# A nanobody on the N-terminal domain of a bacterial ATP synthase delta/epsilon subunit

We begin with the surface that the binder covers: a largely greasy patch built from strands and loops, with charged residues among the oily ones. It belongs to the N-terminal domain of the bacterial ATP synthase F1 delta/epsilon subunit. The binder is a nanobody, numbered sequentially along the chain shown. All structures and outcomes here are computed, not measured: they are a structural model's predictions, likely but unverified by experiment.

Target sequence: MKKFKFELVGIEKNYLEEEIEALICETDLGEISILANHHPLITVVKKGEIKIKKNGEIQKILLPFDSILEVKENKARILTMFPI

Starting nanobody: DVQLVESGGGLVQPGGSLRLSCAASGRTVSDAIMGWFRQAPGKEREFVVAIIRDGDTIDAVSLEGRFTISRDNAKNTVYLQINSLRPEDTAVYYCASIKFLIITENGVRALDVYWGQGTLVTVSS

Backbone model:
């Protein structure tokens, strides 16, 4: 299965950077799935569970806050603002 | 600065109960994922339980529900209630403020953790 880069980023650092096969997350318009070479997209991702498929395994990541998903150039980035 | 100060550890008999406390400063416990980990002698630090912002909890399945996390937002404090203590529960228990949890088939991994100093729990007759 084709892979793309997934990043989980905040203001000061990248928290996670991995090559993955799929990103599944919840938006205001419902669940979406991001695969390799997905068309460009910017949307809000709801807090809670998101899923990544990595090497055939599903991993769940708990987002503590609503975040911004940006997909472009075979990369997906979730930008989250972790308040102090 | 984030500071987490655990207390309540000590020597207890098998079958007993113990409540650990974690006083937080520099972070509001209701705004974060708060959790407990433990490290037994000669073992790696392992996930015990976490509480997320909405109050739901995530437990290590292998611990059979004997470990309960709670939080008191007015005191900015998190608690770990440990029941039916066994000798294998002997460990240093660490409070943690966790930015992200990753849940896999094989367990729970935490990303970007602020750790407390730990409090020792010894279970011995």
């Amino acid at each position: 299965m084709k892979k793309f880069k997934f990043e989980l980023v905040g203001i000061e650092k990248n928290y996670l950077e991995e090559e993955i096969e799929a990103l599944i997350c919840e938006t205001d318009l419902g669940e979406i799935s991001i695969l390799a070479n997905h068309h460009p997209l910017i949307t809000v991702v709801k807090k809670g569970e998101i899923k990544i498929k990595k090497n055939g395994e599903i991993q769940k990541i708990l987002l503590p806050f609503d975040s911004i998903l940006e997909v472009k150039e075979n990369k997906a980035r979730i930008l989250t603002m972790f308040p102090i | 600065d984030v500071q987490l100060v655990e207390s309540g550890g000590g020597l207890v008999q098998p079958g007993g109960s113990l409540r650990l406390s974690c006083a937080a400063s520099g972070r509001t416990v209701s705004d974060a994922i708060m959790g407990w980990f433990r490290q037994a002698p000669g073992k790696e630090r392992e996930f015990v339980v976490a509480i997320i912002r909405d109050g739901d909890t995530i437990d290590a399945v292998s611990l059979e529900g004997r470990f309960t996390i709670s939080r008191d937002n007015a005191k900015n404090t998190v608690y770990l209630q440990i029941n039916s203590l066994r000798p294998e529960d002997t460990a240093v228990y660490y409070c943690a403020s966790i930015k992200f949890l990753i849940i896999t088939e094989n367990g729970v991994r935490a990303l970007d953790v602020y750790w407390g100093q730990g409090t020792l729990v010894t279970v011995s007759s």

On the target, the greasy part includes Leu8, Tyr15, Leu16, Leu62, Pro64 and Phe65. The charges include Lys13, Glu18, Lys47 and Glu57. CDR3 makes most of the modelled contacts. Leu101 and Ile103 of the binder pair backbone to backbone with target Leu62 and Lys60, while binder Phe100 reaches Leu8, Tyr15, Pro64 and Thr80. Binder Asp112 forms a salt bridge with target Lys13. This design is our first baseline, and each trial is compared with the baseline of the moment.

## Trial 1: I102G

In CDR3, I102G replaces a branched greasy side chain with none at all. The variant scores below the baseline, which stays as it is. Ile102 touches target Gln59 and Ile61; for Gly102 the model offers no reliable placement. A likely reason is that glycine has no side chain with which to replace those contacts.

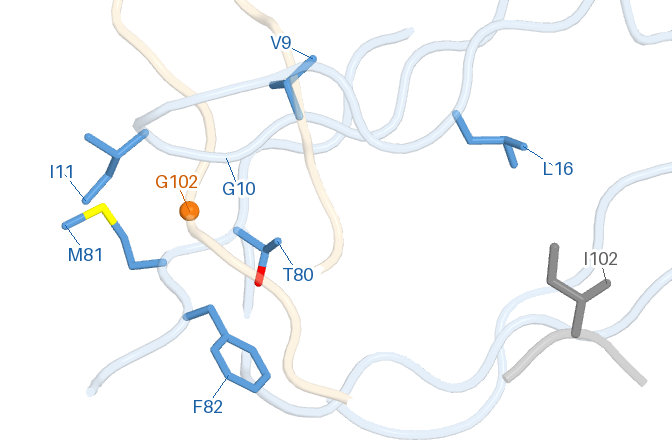
I102G in close-up, old side chain gray, new one orange and target residues blue, including Leu16 and Phe82, with the variant laid onto the earlier design's pose. Each close-up shows one of several predicted models, with close polar atoms joined by dashes; the text goes by what most predictions agree on, which may be fewer bonds.

## Trial 2: T104Q

Two positions along CDR3, the substitution is T104Q. It scores level with the baseline, and we don't carry it forward. Thr104 rests against target Gln59, and so does Gln104. The backbone of neighboring Glu105 also gains a hydrogen bond to target Glu57, with no visible benefit. One polar side chain replaces another, which probably explains the small effect.

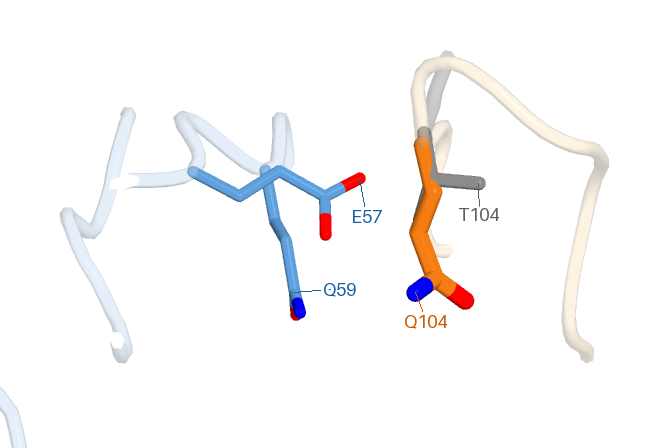
T104Q in close-up, with target residues Glu57 and Gln59.

## Trial 3: R53F/I103D

Now two substitutions arrive together: R53F in CDR2 and I103D in CDR3. The modelled interface deteriorates badly, so the baseline stands. Arg53 sits near target Lys47, a like charge, but its side chain also hydrogen-bonds to the backbone of Pro64 and touches Phe65. Ile103 pairs with the backbone of Lys60 and touches Leu62. Neither replacement is placed reliably, so the contacts cannot tell us which one does the damage.

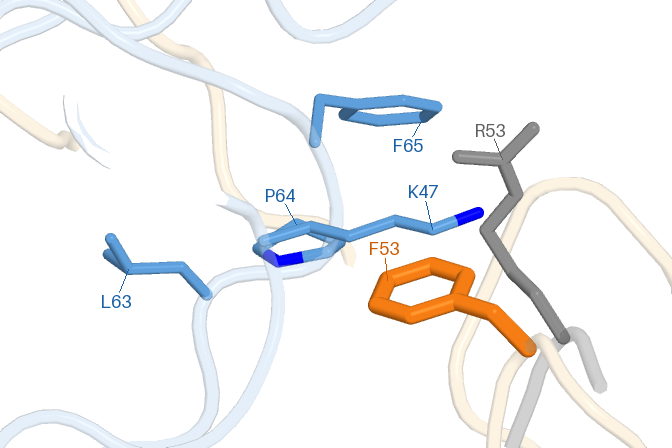
R53F in close-up, with target residues Lys47, Leu63, Pro64 and Phe65, the variant laid onto the earlier design's pose.

## Trial 4: R53P/I103E

The same two positions change again, this time as R53P/I103E. This pair is a better predicted binder and becomes the new baseline. Pro53 touches target Pro64, and the like charge beside Lys47 is gone. Glu103 keeps the backbone pairing with Lys60 but sits near Glu49, another like charge. Nearby, Glu105 gains contact with Glu57 and a backbone hydrogen bond to it, while Ile102 loses Gln59. Relief from the Arg53–Lys47 repulsion may help, but R53F removes that charge too, so it cannot be the whole story. The pair shares the credit.

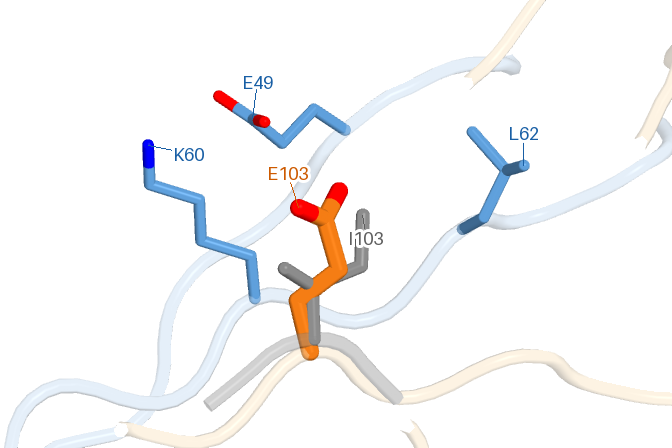
I103E in close-up, with target residues Glu49, Lys60 and Leu62.

## Trial 5: I33F

We turn to CDR1 with I33F, a larger, aromatic side chain. It scores about the same as the baseline, which remains in place. Ile33 only grazes target Leu62 and Pro64, whereas Phe33 sits firmly against both. The fuller contact earns no predicted gain, and the contacts don't explain why.

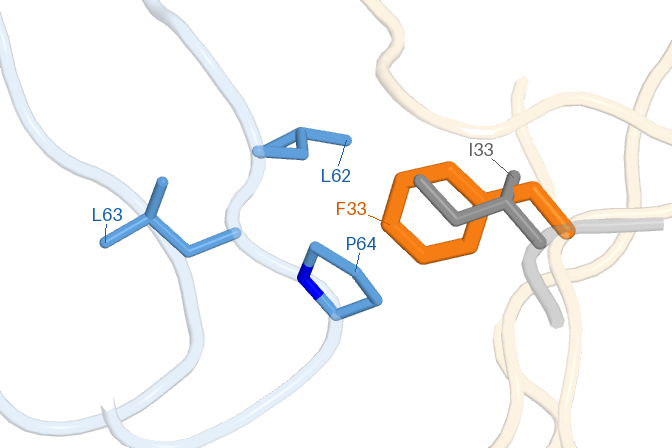
I33F in close-up, with target residues Leu62, Leu63 and Pro64.

## Trial 6: T104N/L111M

Both substitutions here are in CDR3: T104N/L111M. The pair scores far below the baseline and is dropped. Asn104 makes no lasting contact where Thr104 touches target Gln59. Met111 leaves Leu16 for Val9 and Leu79, and the whole binder settles in a different pose. With so much moving at once, the contacts cannot separate the two substitutions.

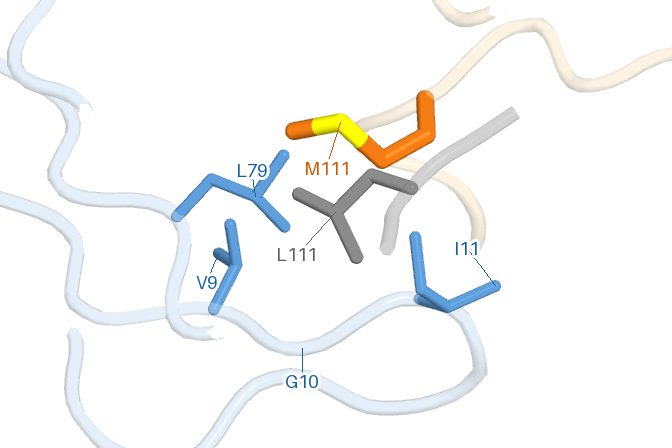
L111M in close-up, with target residues Val9, Gly10, Ile11 and Leu79, the old binder laid onto the new pose.

## Trial 7: I33T/R109D

This trial joins I33T in CDR1 to R109D in CDR3. The result is predicted to bind more weakly, and the baseline is kept. Thr33 still brushes target Pro64 but no longer Leu62. Arg109 has a salt bridge with target Glu18, despite a like charge nearby at target Lys54; Asp109 has no lasting contact. Phe100 gains Ile61 and Leu111 gains Tyr15, but Glu105 loses its backbone hydrogen bond to Glu57. The lost salt bridge is a reasonable suspect, though the pair leaves that unproven.

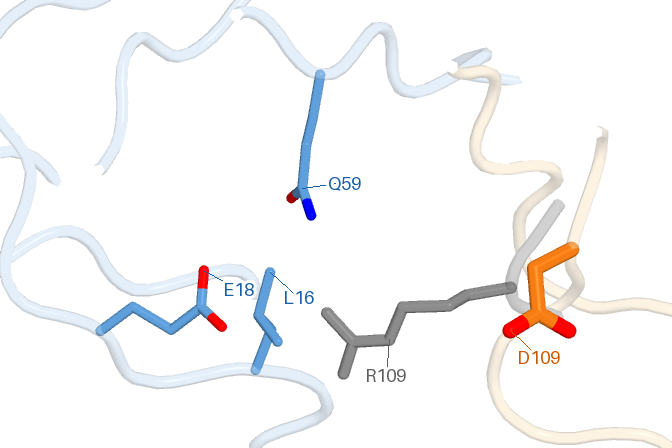
R109D in close-up, with target residues Leu16, Glu18 and Gln59.

## Trial 8: L101W

At the CDR3 residue that pairs with target Leu62, we try L101W. The modelled interface deteriorates sharply, and the substitution is not kept. Yet the listed contacts are identical: Trp101 keeps both the backbone pairing and the side-chain contact with Leu62. The contacts therefore don't explain the result. Tryptophan's bulk may simply fit poorly here.

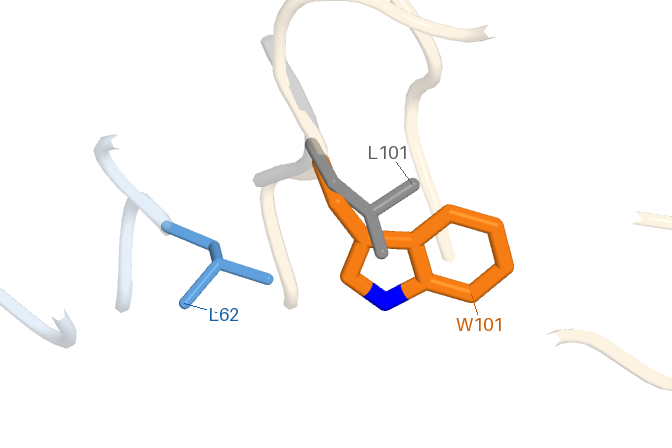
L101W in close-up, with target residue Leu62.

## Trial 9: A32Y

Back in CDR1, A32Y puts a large aromatic side chain where there was a tiny one. It scores above the baseline and takes its place. Ala32 has no lasting contact with the target, while Tyr32 lies against Phe82. This new contact between two aromatic residues is the likely source of the gain.

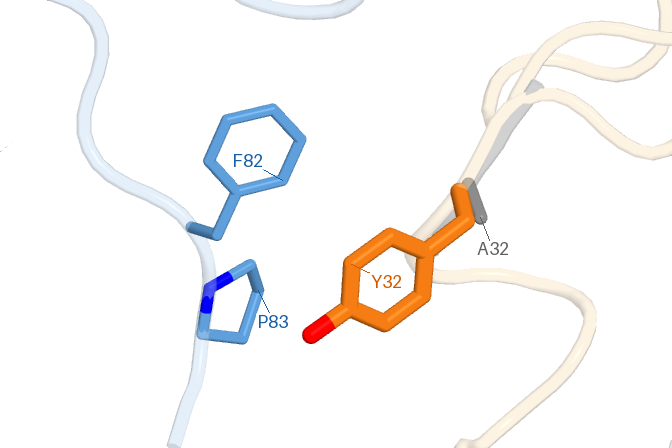
A32Y in close-up, with target residues Phe82 and Pro83.

## Trial 10: E103I

E103I brings back the starting residue at this CDR3 position, in a design that now carries Pro53 and Tyr32. The score barely moves, and the baseline keeps Glu103. Ile103 escapes the like charge of target Glu49 and keeps the backbone pairing with Lys60. Elsewhere, Leu111 gains Tyr15, but Ile102 loses Ile61 and Glu105 loses both its contact with Glu57 and its backbone hydrogen bond there. These gains and losses may roughly cancel.

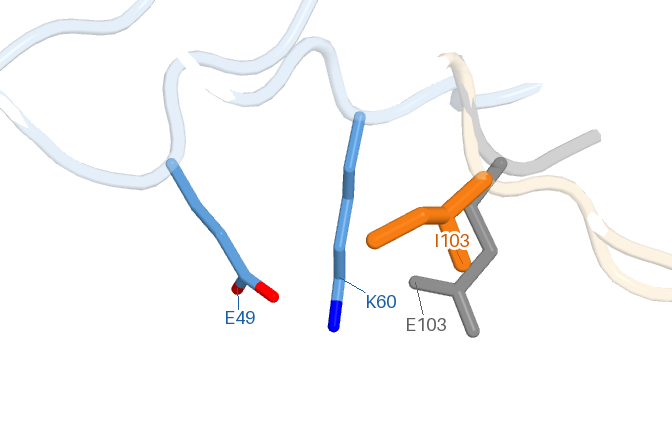
E103I in close-up, with target residues Glu49 and Lys60.

## Trial 11: L111W

Near the end of CDR3, the substitution is L111W. It is a much poorer predicted binder, so Leu111 stays. In the baseline that leucine sits against target Leu16. The model finds no dependable position for Trp111, and the larger ring system may be too big for the space leucine fills.

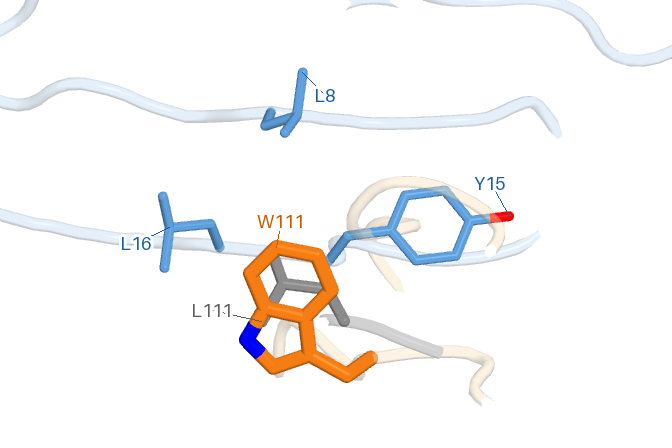
L111W in close-up, with target residues Leu8, Tyr15 and Leu16, the variant laid onto the earlier design's pose.

## Trial 12: T104D

Position 104 returns, this time as T104D. The modelled interface improves, and Asp104 joins the baseline. Its own contacts are thin, a light touch on target Ile58 and Gln59. Around it, Phe100 gains Ile61, Ile102 gains Gln59 and Leu111 gains Tyr15, while Glu105 gives up its contact and backbone hydrogen bond with Glu57. Any benefit may come through these neighbors, because the direct contacts don't account for it.

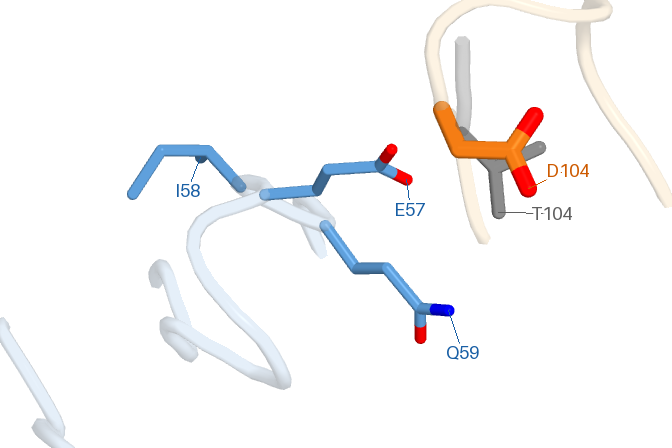
T104D in close-up, with target residues Glu57, Ile58 and Gln59.

## Trial 13: I52F

In CDR2 we test I52F, an aromatic ring in place of a smaller greasy side chain. It scores far below the baseline and is set aside. Ile52 only skims target Leu62, and Phe52 cannot be placed with any certainty. The extra size may crowd this spot while the rest of the loop stays as it is.

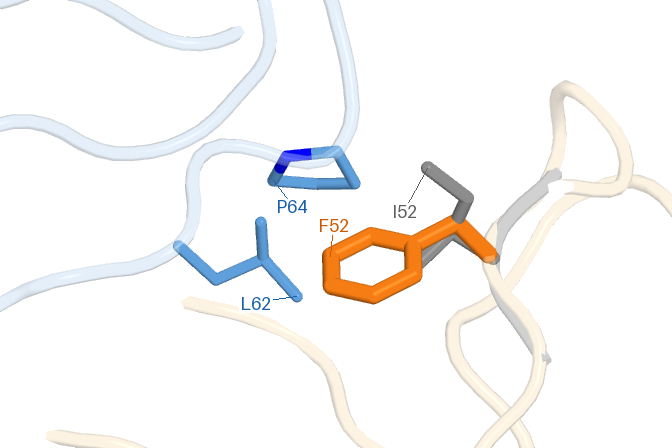
I52F in close-up, with target residues Leu62 and Pro64, the variant laid onto the earlier design's pose.

## Trial 14: I52F/I58K

The same ring comes with a partner here: I52F/I58K, both in CDR2. Together they are predicted to bind more tightly, and both enter the baseline. Phe52 now sits squarely against target Leu62, and Lys58 keeps the contact with Leu62 that Ile58 had. Ile33 loses its own contact there. Since I52F alone does badly, the change at 58 matters to this result, perhaps by easing the crowding of greasy side chains. I58K by itself is untested.

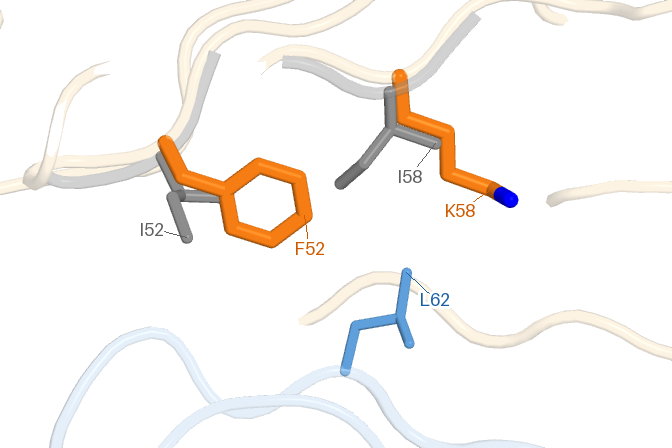
I52F/I58K in close-up, with target residue Leu62.

## Trial 15: F52L/D112E

F52L trims the new ring in CDR2, and D112E lengthens an acid in CDR3. The pair scores far below the baseline, which is unchanged. Phe52 touches target Leu62; Asp112 holds a salt bridge with Lys13 and touches Tyr15. Neither new side chain is placed reliably, so we cannot say which substitution costs more.

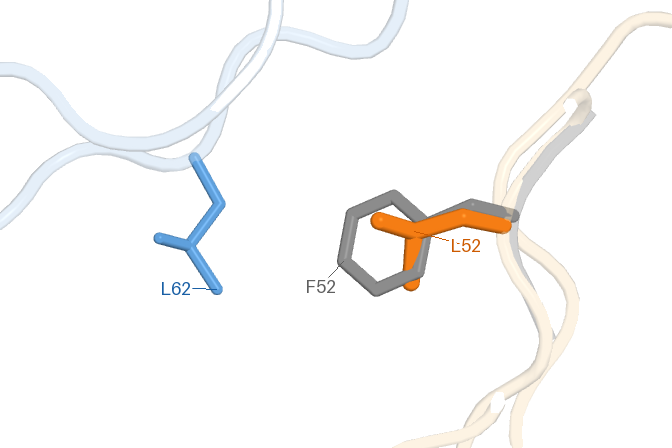
F52L in close-up, with target residue Leu62, the variant laid onto the earlier design's pose.

## Trial 16: D112Q

D112Q now changes the CDR3 acid alone. The modelled interface deteriorates severely, and Asp112 is retained. The baseline residue has its salt bridge with target Lys13 and its contact with Tyr15, while Gln112 has no trustworthy position. Glutamine carries no charge, so it cannot restore the salt bridge, which probably accounts for much of the loss.

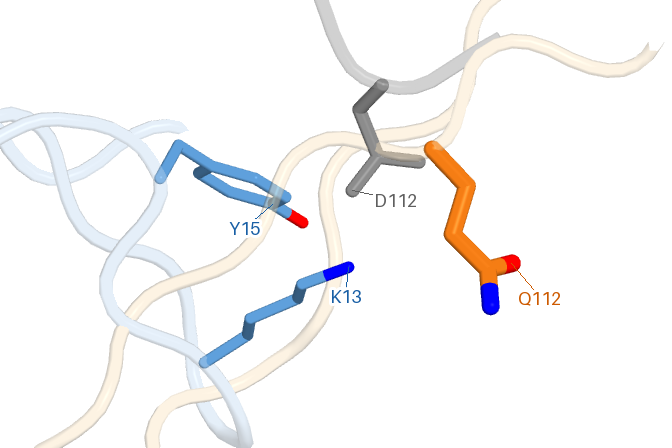
D112Q in close-up, with target residues Lys13 and Tyr15, the variant laid onto the earlier design's pose.

## Trial 17: K99W/L101V

Two CDR3 positions change together, as K99W/L101V. The outcome is a far poorer predicted binder, and neither is carried forward. Lys99 hydrogen-bonds to target Tyr15 and touches Tyr15 and Phe82. Leu101 pairs with the backbone of Leu62 and touches its side chain. The model gives no reliable placement for either replacement, so the blame stays shared.

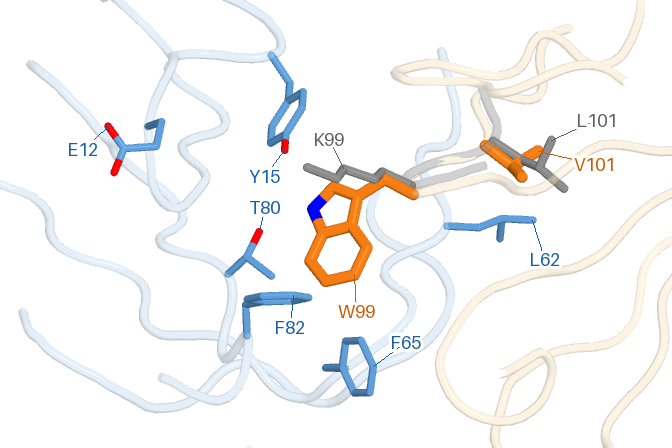
K99W/L101V in close-up, with target residues including Tyr15, Leu62 and Phe82.

## Trial 18: F52D/F100N

Here two aromatic residues give way to polar ones: F52D in CDR2 and F100N in CDR3. The pair scores far below the baseline and goes no further. Asp52 loses target Leu62. Phe100 touches Leu8, Tyr15, Leu63, Pro64, Thr80 and Phe82; Asn100 keeps Tyr15, adds Ile61, and hydrogen-bonds to Tyr15 and to the backbone of Leu62. Lys99 loses its hydrogen bond to Tyr15, and Asp112 its salt bridge with Lys13. Polar side chains probably make poor substitutes on such a greasy surface, though the two effects stay entangled.

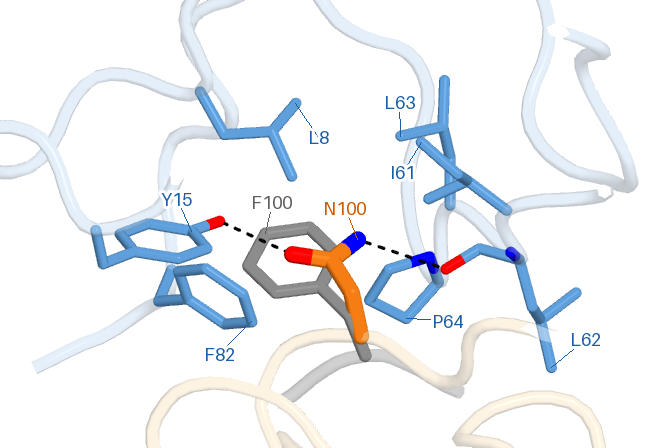
F100N in close-up, with target residues including Leu8, Tyr15, Pro64 and Phe82.

## Trial 19: T28P/D31N

Both substitutions are in CDR1: T28P/D31N. They score about level with the baseline, which is left alone. Residue 28 has no lasting target contact before or after, and Asn31 touches target Pro83 just as Asp31 does. With the contacts preserved, a small effect makes sense.

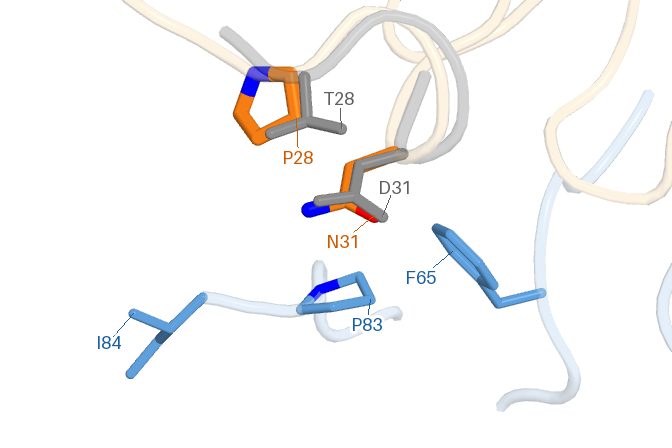
T28P/D31N in close-up, with target residues Phe65, Pro83 and Ile84.

## The design that stands at the end

The best design is the baseline set by I52F/I58K. It carries A32Y, I52F, R53P, I58K, I103E and T104D, and its modelled interface scores far above the starting one.

Final nanobody: DVQLVESGGGLVQPGGSLRLSCAASGRTVSDYIMGWFRQAPGKEREFVVAIFPDGDTKDAVSLEGRFTISRDNAKNTVYLQINSLRPEDTAVYYCASIKFLIEDENGVRALDVYWGQGTLVTVSS

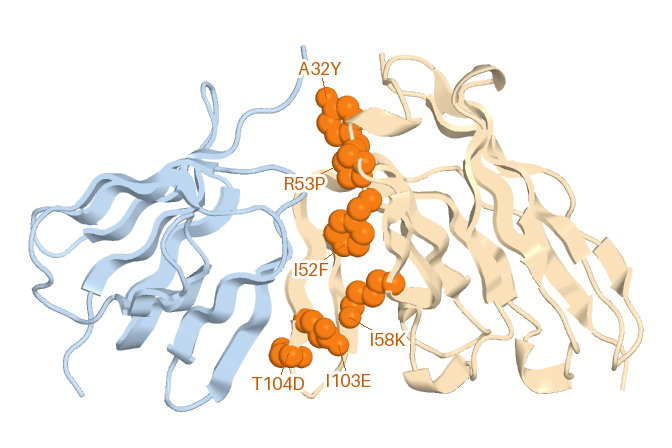
The whole final complex, target pale blue and binder pale orange, with the side chains that differ from the start as orange spheres.

## What this target wants from a binder

The predictions favor a greasy CDR3 core held by a few well-placed polar contacts. At 100, an aromatic side chain suits the surface formed by target Leu8, Tyr15, Pro64 and Phe82; asparagine there belongs to a much weaker predicted pair. At 101, leucine is the safe choice: tryptophan alone does badly, and valine does too, though alongside K99W. Leucine also looks best at 111, where tryptophan fails alone and methionine fails in a pair. At 102, the predictions favor isoleucine over glycine.

Aspartate at 112 faces target Lys13 and should stay. Glutamine fails alone, and glutamate fares no better in a pair, so charge may not be enough. Lysine at 99 has useful contacts with Tyr15 and Phe82, but its only test is a shared one.

Around that core, the predictions favor tyrosine at 32, against Phe82. Phenylalanine at 52 is favored against Leu62 only with lysine at 58. Proline at 53 comes with a gain, but never on its own. Position 103 tolerates glutamate or isoleucine, both of which keep the backbone pairing with Lys60; aspartate appears only in a failed pair. At 104, aspartate is favored, for reasons the contacts leave open.

What to avoid, then, is oversized rings at 101 and 111, loss of the acid at 112, and a larger ring at 52 without a matching change at 58.